The target is the Hpt domain-containing protein of Roseovarius bejariae.

Target sequence: MIDWNRVKDLRDEIGADSLQEVVGMFLEEADAEVAGLRDDPRQDALESRLHALKGSALNLGFAQFSEKCQAGETAAAAGAAEQVDIADILASYDTSKAVFLEGLGSVSPA

Starting nanobody, numbered sequentially along its chain: EVQLVESGGGLVQAGGSLRLSCVASGIDLRYRLMAWYRQPPGNERDWVATILGKRTAYADSVKGRFTVSRDNAKNTLYLQMNSLEPEDTATYYCWDFLNDIWGQGTLVTVSS

Folding the sequences together gives this model.
């Protein structure tokens, strides 16, 4: 679900004191992109939208969500955008975010 | 295609100032989360500053000395560095969080 080694690397890059503030900004941008996909799940531009979400997912350590974004990006690039299970991708994001936020306290405590 | 090109690095004496630029193409910086990172010679990459809209955040080591800003007309991200110290010597990178795109970097050397 979450690559906690990546989350620890992120803490080391940012600093434990600033981690929650900066992660909050990262999540704000990722949430906005996910909300856009949820509100308008049309298949146009799906490849590029999933590519962007994959990038942010890798940086947050959202390993499962990143794999689903990659699979959807690949399918959309191959002309199979209609086969992408957007609801599954969105559910994975929601679960990943919940797990991440619960575990973040263990990684970020000063 | 997204590209980020940093510039403005160079040699500066301790106590001096320098402004770094990151020119973006393929994205609109106005609403994008962007960050500055730096990599000191022989060390791992460290976070310096983040900007999203009007919100900014800074590493404790640079607070009060560095300012991140954006020029929407030029689609350019800036890092104003004041009161530079030898410890600020590093290659500085701009970074686009959503696309995970890095620039090629610009070297800042601060001499004592």
């Amino acid at each position: 679900m979450i690559d906690w080694n990546r989350v620890k690397d992120l803490r080391d890059e940012i600093g434990a004191d600033s981690l929650q503030e900066v992660v909050g900004m990262f999540l704000e941008e990722a949430d906005a992109e996910v909300a856009g996909l949820r509100d308008d799940p049309r298949q146009d531009a799906l490849e590029s939208r999933l590519h962007a979400l994959k990038g942010s997912a890798l940086n947050l350590g959202f390993a499962q969500f990143s794999e689903k974004c990659q699979a959807g990006e690949t399918a959309a690039a191959a002309g199979a955008a209609e086969q992408v299970d957007i609801a599954d991708i969105l559910a994975s994001y929601d679960t990943s975010k919940a797990v991440f936020l619960e575990g973040l306290g263990s990684v970020s405590p000063a | 295609e997204v590209q980020l090109v940093e510039s403005g690095g160079g040699l500066v004496q301790a106590g001096g100032s320098l402004r770094l630029s990151c020119v973006a193409s393929g994205i609109d910086l106005r609403y994008r989360l962007m960050a500055w990172y730096r990599q000191p010679p022989g060390n791992e990459r460290d976070w310096v500053a983040t900007i999203l809209g009007k919100r900014t955040a800074y590493a404790d080591s640079v607070k009060g000395r560095f300012t991140v800003s954006r020029d929407n007309a030029k689609n350019t991200l800036y890092l104003q560095m004041n009161s530079l110290e030898p410890e600020d010597t590093a290659t500085y990178y701009c970074w686009d969080f959503l696309n995970d795109i890095w620039g090629q970097g610009t070297l800042v050397t601060v001499s004592s």

Nothing here comes from experiment: the structures and the effects on binding are all computed predictions.

The first trial makes F97S and N99E in the binder's CDR3. Phe97 lies against target Phe26, Glu29, Ser56, Asn59 and Leu60, while Asn99 grazes target Ala52. Judged against the starting design, the pair confers diminished predicted binding. No reliable pose emerges; the loss of a large ring or the added negative charge could be responsible.

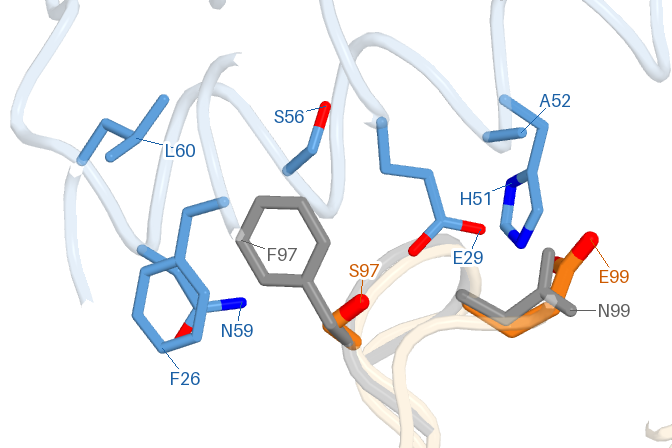
F97S and N99E overlaid on the earlier pose near target Phe26, Ala52 and Asn59, with old side chains gray, new ones orange and target residues blue. Here and below, any dashes link polar atoms that lie close in one sampled model; the text goes by what most predictions agree on, which may be fewer bonds.

The next trial combines L33V in CDR1 with L98I in CDR3. Leu33 touches target Met25 and Phe26 and makes a backbone hydrogen bond to Glu29; Leu98 touches target Ala52. The variant is likely a better binder and becomes the incumbent. Val33 keeps leucine's contacts, Ile98 meets target Glu29, and the binder gains a salt bridge from Arg32 to Glu29 and a hydrogen bond from Tyr37 to Glu13. The β-branched side chains may seat the loops more favorably.

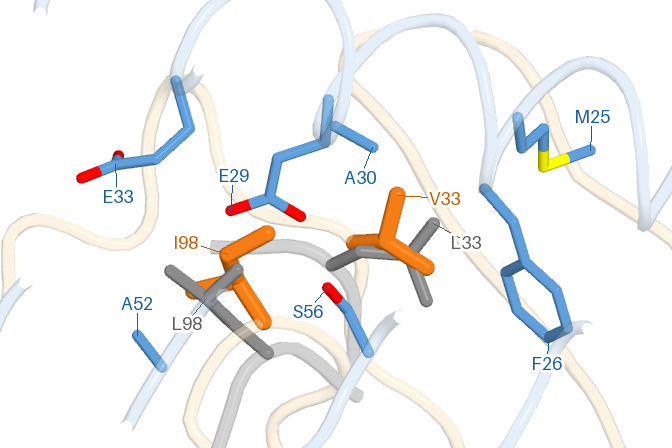
L33V and L98I beside target Met25, Phe26, Glu29 and Ala52.

R30E changes a CDR1 arginine with no lasting target contact, and T50I a CDR2 threonine that brushes target Val22 and Met25. Together they are predicted to make the nanobody bind much worse. The complex cannot be placed with confidence, so neither mutation can be singled out.

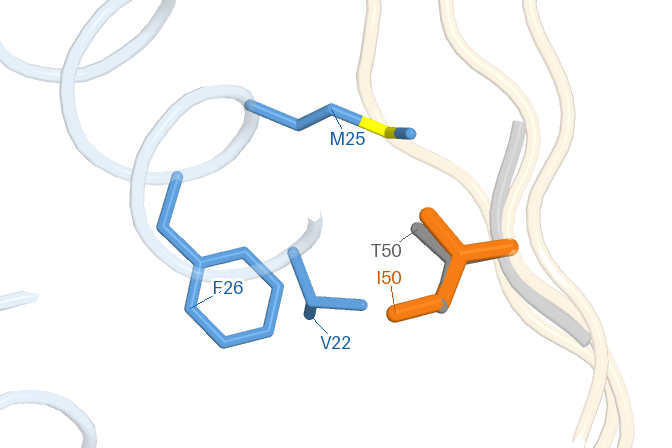
T50I overlaid on the earlier pose near target Val22, Met25 and Phe26.

T50I is then paired with Y31R, which replaces a CDR1 tyrosine just within reach of target Glu29. This leaves the nanobody a much weaker predicted binder, again without a dependable pose. Suspicion falls on the shared mutation: isoleucine trades threonine's hydroxyl for more hydrocarbon, which this spot may not accommodate.

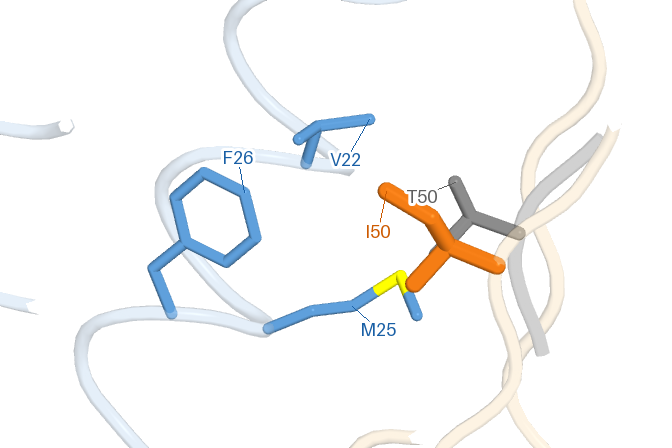
T50I beside target Val22, Met25 and Phe26.

L52F enlarges a CDR2 leucine resting on target Met25 and Glu28, while F97L shrinks the side chain facing target Phe26, Ser56, Asn59 and Leu60. The pair is predicted to weaken binding greatly. No trustworthy pose results, which suggests that hydrophobicity alone is not enough at one or both positions.

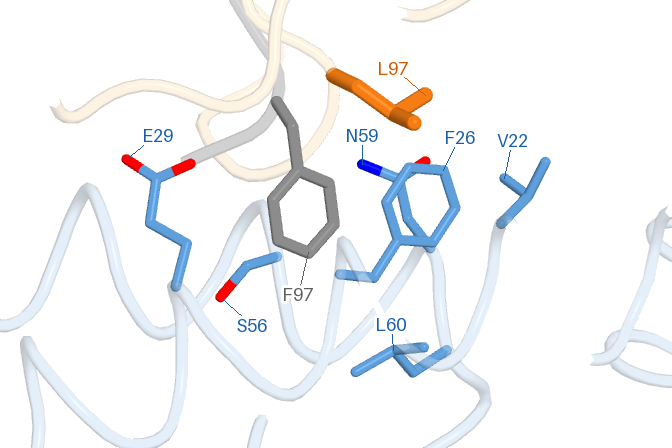
F97L overlaid on the earlier pose near target Phe26, Ser56, Asn59 and Leu60.

R30E returns, still at a position clear of the target, with F97N, which replaces the same phenylalanine with a small amide. Judged against the incumbent, they confer improved predicted binding, and both are kept. Asn97 still touches target Phe26 and now hydrogen-bonds to Glu29 and Asn59. Binder Arg55 gains a hydrogen bond to the backbone of target Gly24, although Arg32 loses its salt bridge. Glu30 makes no steady contact, so the likelier explanation is that asparagine satisfies polar groups that phenylalanine only covered.

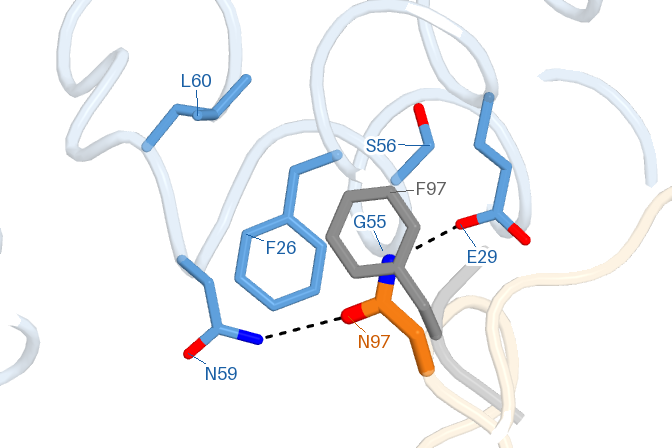
F97N among target Phe26, Glu29, Ser56 and Asn59.

Y31R is next tried with I51A in CDR2. Tyr31 skims target Glu29, and Ile51 skims target Met25. The result is likely a better binder, and it becomes the incumbent. Both new residues remain peripheral, so the contacts do not explain the gain, though arginine may suit the acidic surface nearby. With R30E and Y31R both tolerated, T50I looks more responsible for the earlier losses.

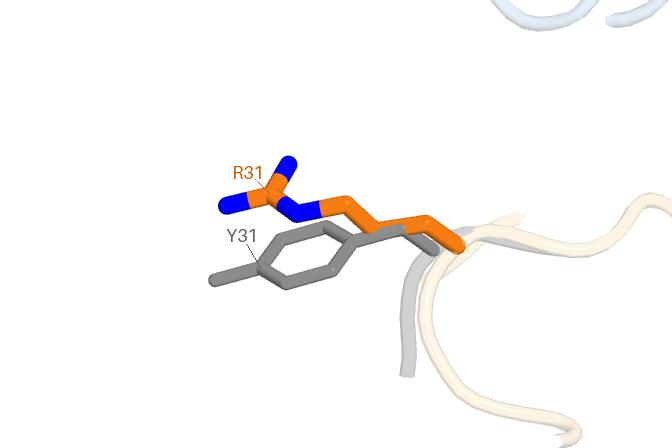
Y31R, with no target residue close enough to be drawn.

V33H alters the valine against target Met25, Phe26 and Glu29. R55I removes a CDR2 arginine that forms salt bridges with target Glu21 and Glu28 and lies along Gly24 and Met25. These mutations are predicted to make the nanobody bind far worse. It docks differently, with His33 at target Leu10, Glu13 and Asn59, and Ile55 on target Val22, Met25 and Phe26. Losing the charged anchor plausibly lets the pose slip, and histidine may fit valine's space poorly.

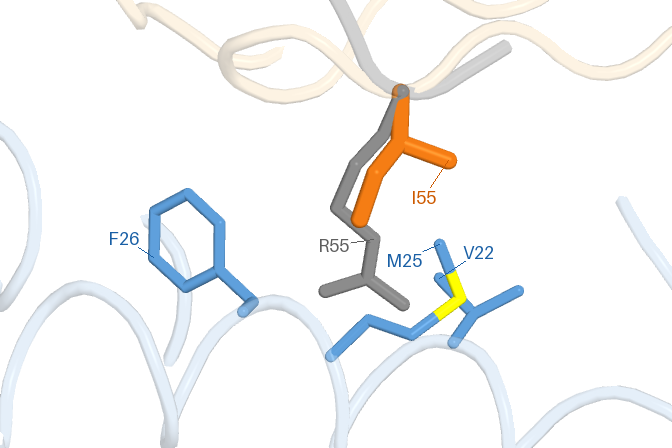
R55I near target Val22, Met25 and Phe26, with the old binder overlaid on the new pose.

V33T puts a hydroxyl on that same valine position, and T50S trims a threonine that now rests on target Val22. They leave a weaker predicted binder. Thr33 adds a hydrogen bond to target Glu29, and Ser50 touches Met25 instead of Val22. The extra bond apparently does not repay the loss of methyl groups against a hydrophobic patch.

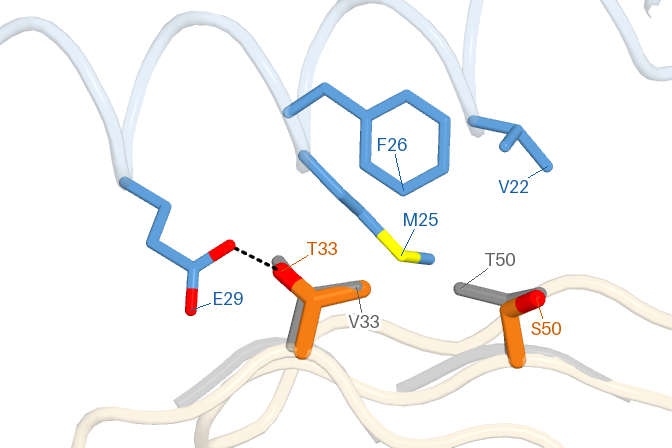
V33T and T50S beside target Val22, Met25, Phe26 and Glu29.

V33M lengthens the side chain facing target Met25 and Phe26, and T56V changes a CDR2 threonine at the fringe of target Glu21 and Met25. The pair is predicted to weaken binding. Met33 preserves valine's contacts and Val56 stays marginal, but binder Arg55 loses its hold on target Glu21 and Gly24. Either mutation may have nudged CDR2 out of place.

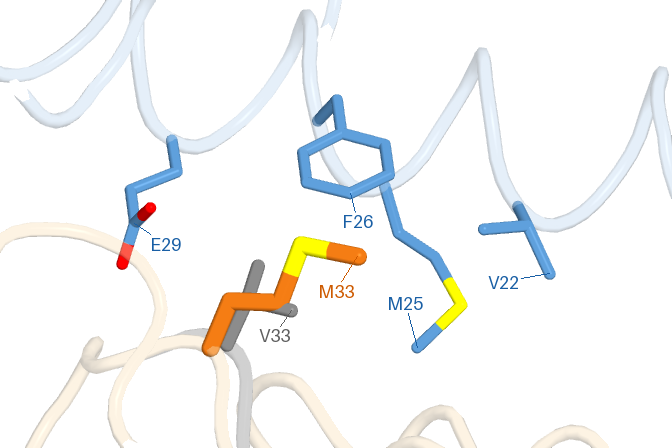
V33M beside target Val22, Met25, Phe26 and Glu29.

In CDR3, W95E replaces a tryptophan lying on target Phe26 and Asn59, and I98L an isoleucine spanning target Glu29, Glu33, Ala52 and Ser56. Against the incumbent, they confer diminished predicted binding. Glu95 has no stable contact, Leu98 shifts away from the glutamates toward target Gly55, and binder Asn97 loses its hydrogen bond to Glu29. A carboxylate is probably a poor substitute for an aromatic partner to Phe26.

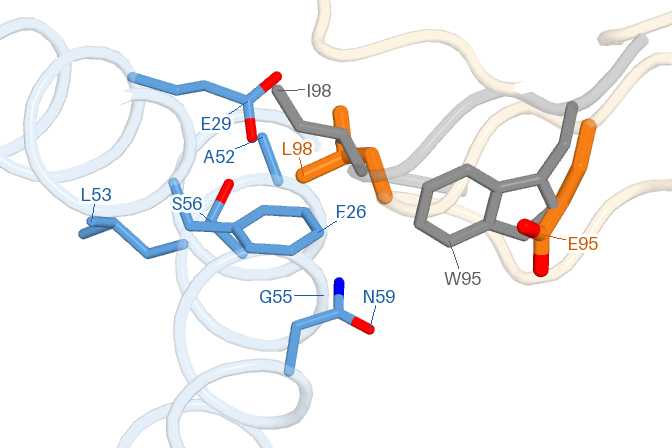
W95E and I98L near target Phe26, Glu29, Ala52 and Gly55.

I98L recurs with T56W, which puts a large ring where threonine only brushes target Glu21 and Met25. This is likely a far poorer binder than the incumbent. Trp56 gains no real contact, Leu98 touches only target Glu29 and Ala52, and binder Asp96 comes near the like-charged Glu29. Leucine again covers less than isoleucine, but these changes hardly account for so large a drop.

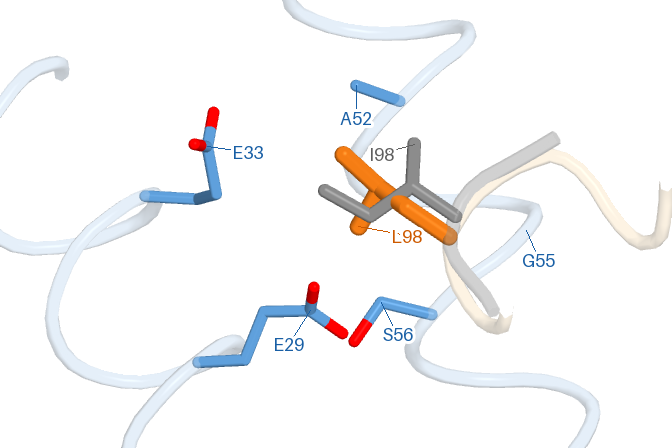
I98L beside target Glu29, Glu33, Ala52 and Ser56.

N99S and D100N alter the end of CDR3, where Asn99 grazes target His51 and Asp100 has no persistent contact. They are predicted to make the nanobody bind better, and both join the incumbent. Neither new residue steadily touches the target, and binder Trp95 loses contact with Asn59. Contacts offer no explanation, though removing a negative charge may help against an acidic target.

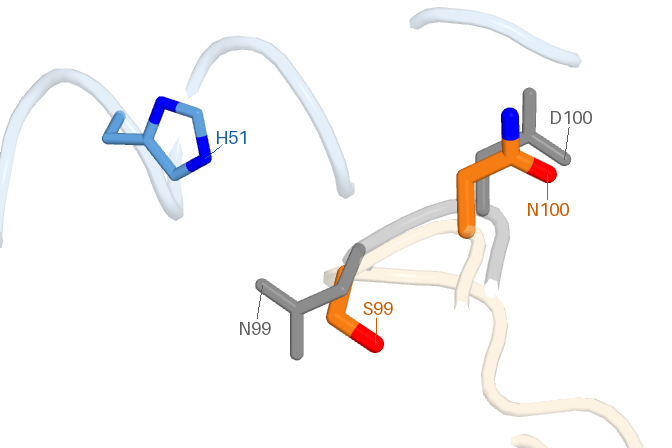
N99S and D100N near target His51.

Y58F removes a hydroxyl from a CDR2 tyrosine that just reaches target Ser18, and I98D puts an acid between target Glu29, Glu33, Ala52 and Ser56. The pair leaves a weaker predicted binder. Phe58 stays marginal. Asp98 hydrogen-bonds to target Ser56 but sits close to both glutamates, and repulsion probably outweighs that bond.

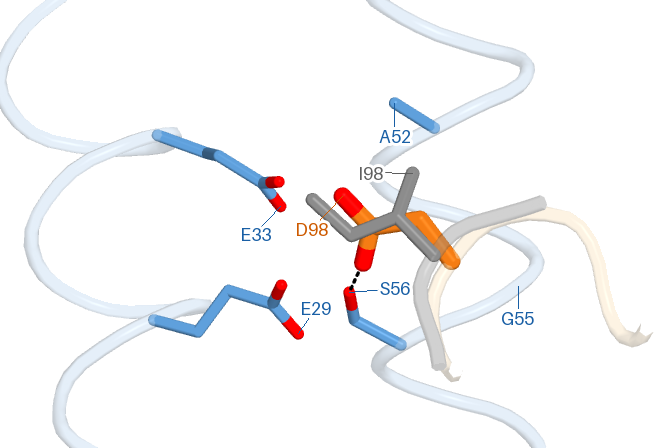
I98D beside target Glu29, Glu33, Ala52 and Ser56.

Y58L changes the same peripheral tyrosine, while N97Y replaces the asparagine bonded to target Glu29 and Asn59. They are predicted to weaken binding sharply, and no credible pose is found. Tyrosine at position 97 is probably too long to reproduce asparagine's hydrogen bonds.

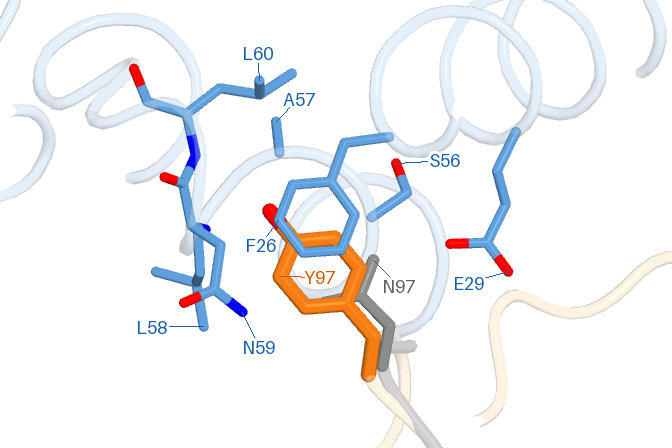
N97Y overlaid on the earlier pose near target Phe26, Glu29 and Asn59.

R55I again removes the salt bridges to target Glu21 and Glu28, this time with N97Q, which lengthens the amide facing target Glu29 and Asn59. Judged against the incumbent, they confer greatly diminished predicted binding. The pose is undetermined, and since losing the arginine might suffice, glutamine cannot be judged separately.

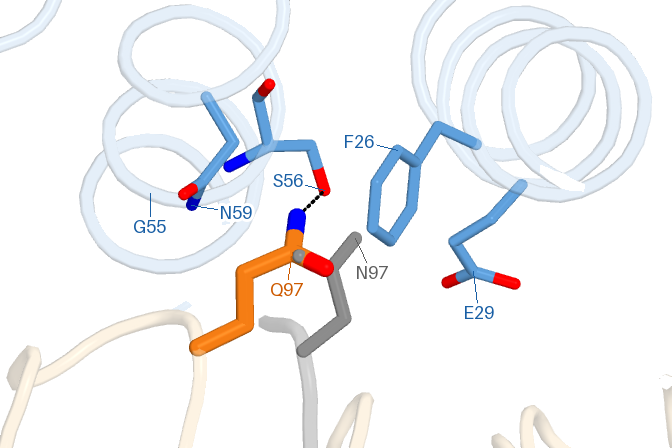
N97Q among target Phe26, Glu29, Ser56 and Asn59.

R32Q neutralizes a CDR1 arginine now only grazing target Glu29, and N97I removes the amide bonded to Glu29 and Asn59. The variant is likely a much poorer binder, with no settled pose. Isoleucine's side chain cannot form hydrogen bonds, and the lost positive charge may add to the cost.

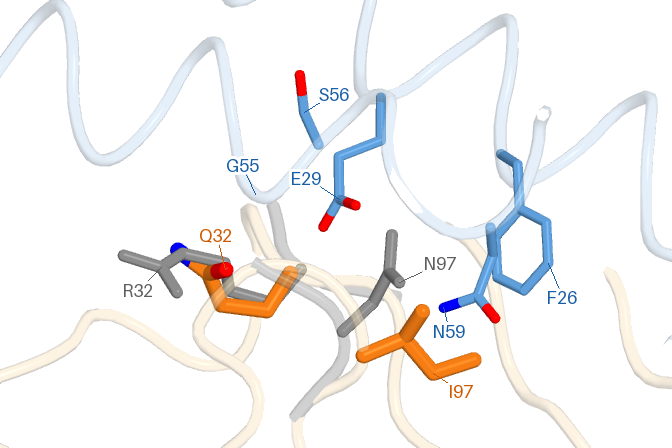
N97I and R32Q overlaid on the earlier pose near target Phe26, Glu29 and Asn59.

R31N changes the arginine at the edge of target Glu29, and W95I the tryptophan against target Phe26. They are predicted to make the nanobody bind worse. Asn31 stays peripheral, while Ile95, like Glu95 before it, holds no steady contact. Reaching Phe26 seems to take a large side chain.

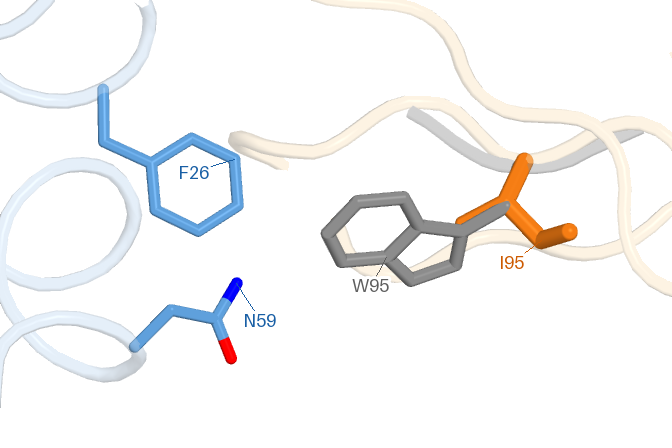
W95I near target Phe26 and Asn59.

T50Q extends the threonine on target Val22, and I98P replaces the isoleucine across target Glu29, Glu33, Ala52 and Ser56. They leave a weaker predicted binder. Gln50 reaches target Met25 and Phe26 as well as Val22, while Pro98 keeps only Glu29 and Ala52. Setting a polar amide against hydrophobic residues may be costly, and proline may constrain CDR3.

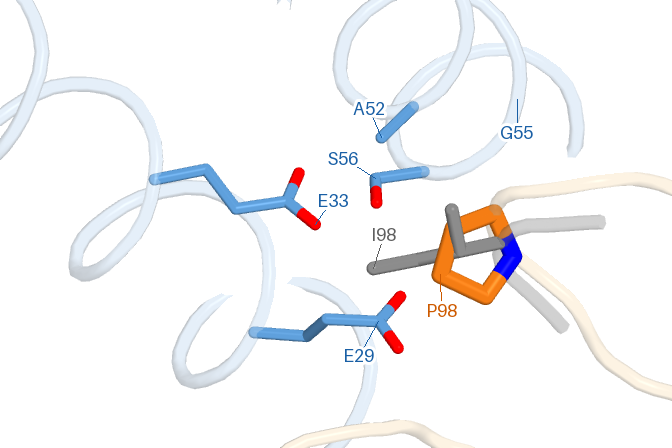
I98P beside target Glu29, Glu33, Ala52 and Ser56.

The best design carries R30E, Y31R, L33V, I51A, F97N, L98I, N99S and D100N. It is predicted to bind far better than the starting nanobody, with a confidently modelled interface.

Final sequence: EVQLVESGGGLVQAGGSLRLSCVASGIDLERRVMAWYRQPPGNERDWVATALGKRTAYADSVKGRFTVSRDNAKNTLYLQMNSLEPEDTATYYCWDNISNIWGQGTLVTVSS

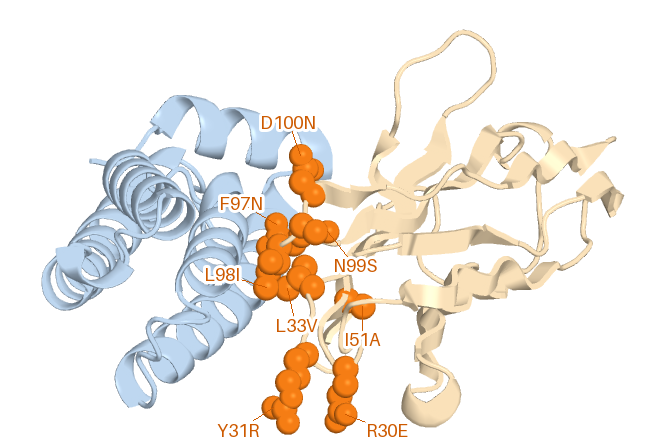
The final complex, with the target pale blue, the binder pale orange and the side chains that differ from the start as orange spheres.

The predictions favor a binder that covers the target's hydrophobic Val22, Met25 and Phe26 with closely fitted side chains and meets the surrounding polar groups with complementary ones. On the binder, that means a compact valine at 33, threonine at 50, leucine at 52 and a large aromatic at 95. Around these, the models favor Arg55 bridging target Glu21 and Glu28, Asn97 bonding to target Glu29 and Asn59, and Ile98 spanning the surface from target Glu29 to Ser56. Framework Tyr37 and Trp47, never varied, add contacts with target Glu13, Ile14 and Ser18.

The predictions disfavor isoleucine at binder position 50, smaller side chains at 95, replacing Arg55 or Asn97, and an acid at 98 beside the target's glutamates. An added hydrogen bond or a wider contact does not by itself improve predicted binding. Because every trial changes two residues, these preferences remain inferences, firmest where several variants agree.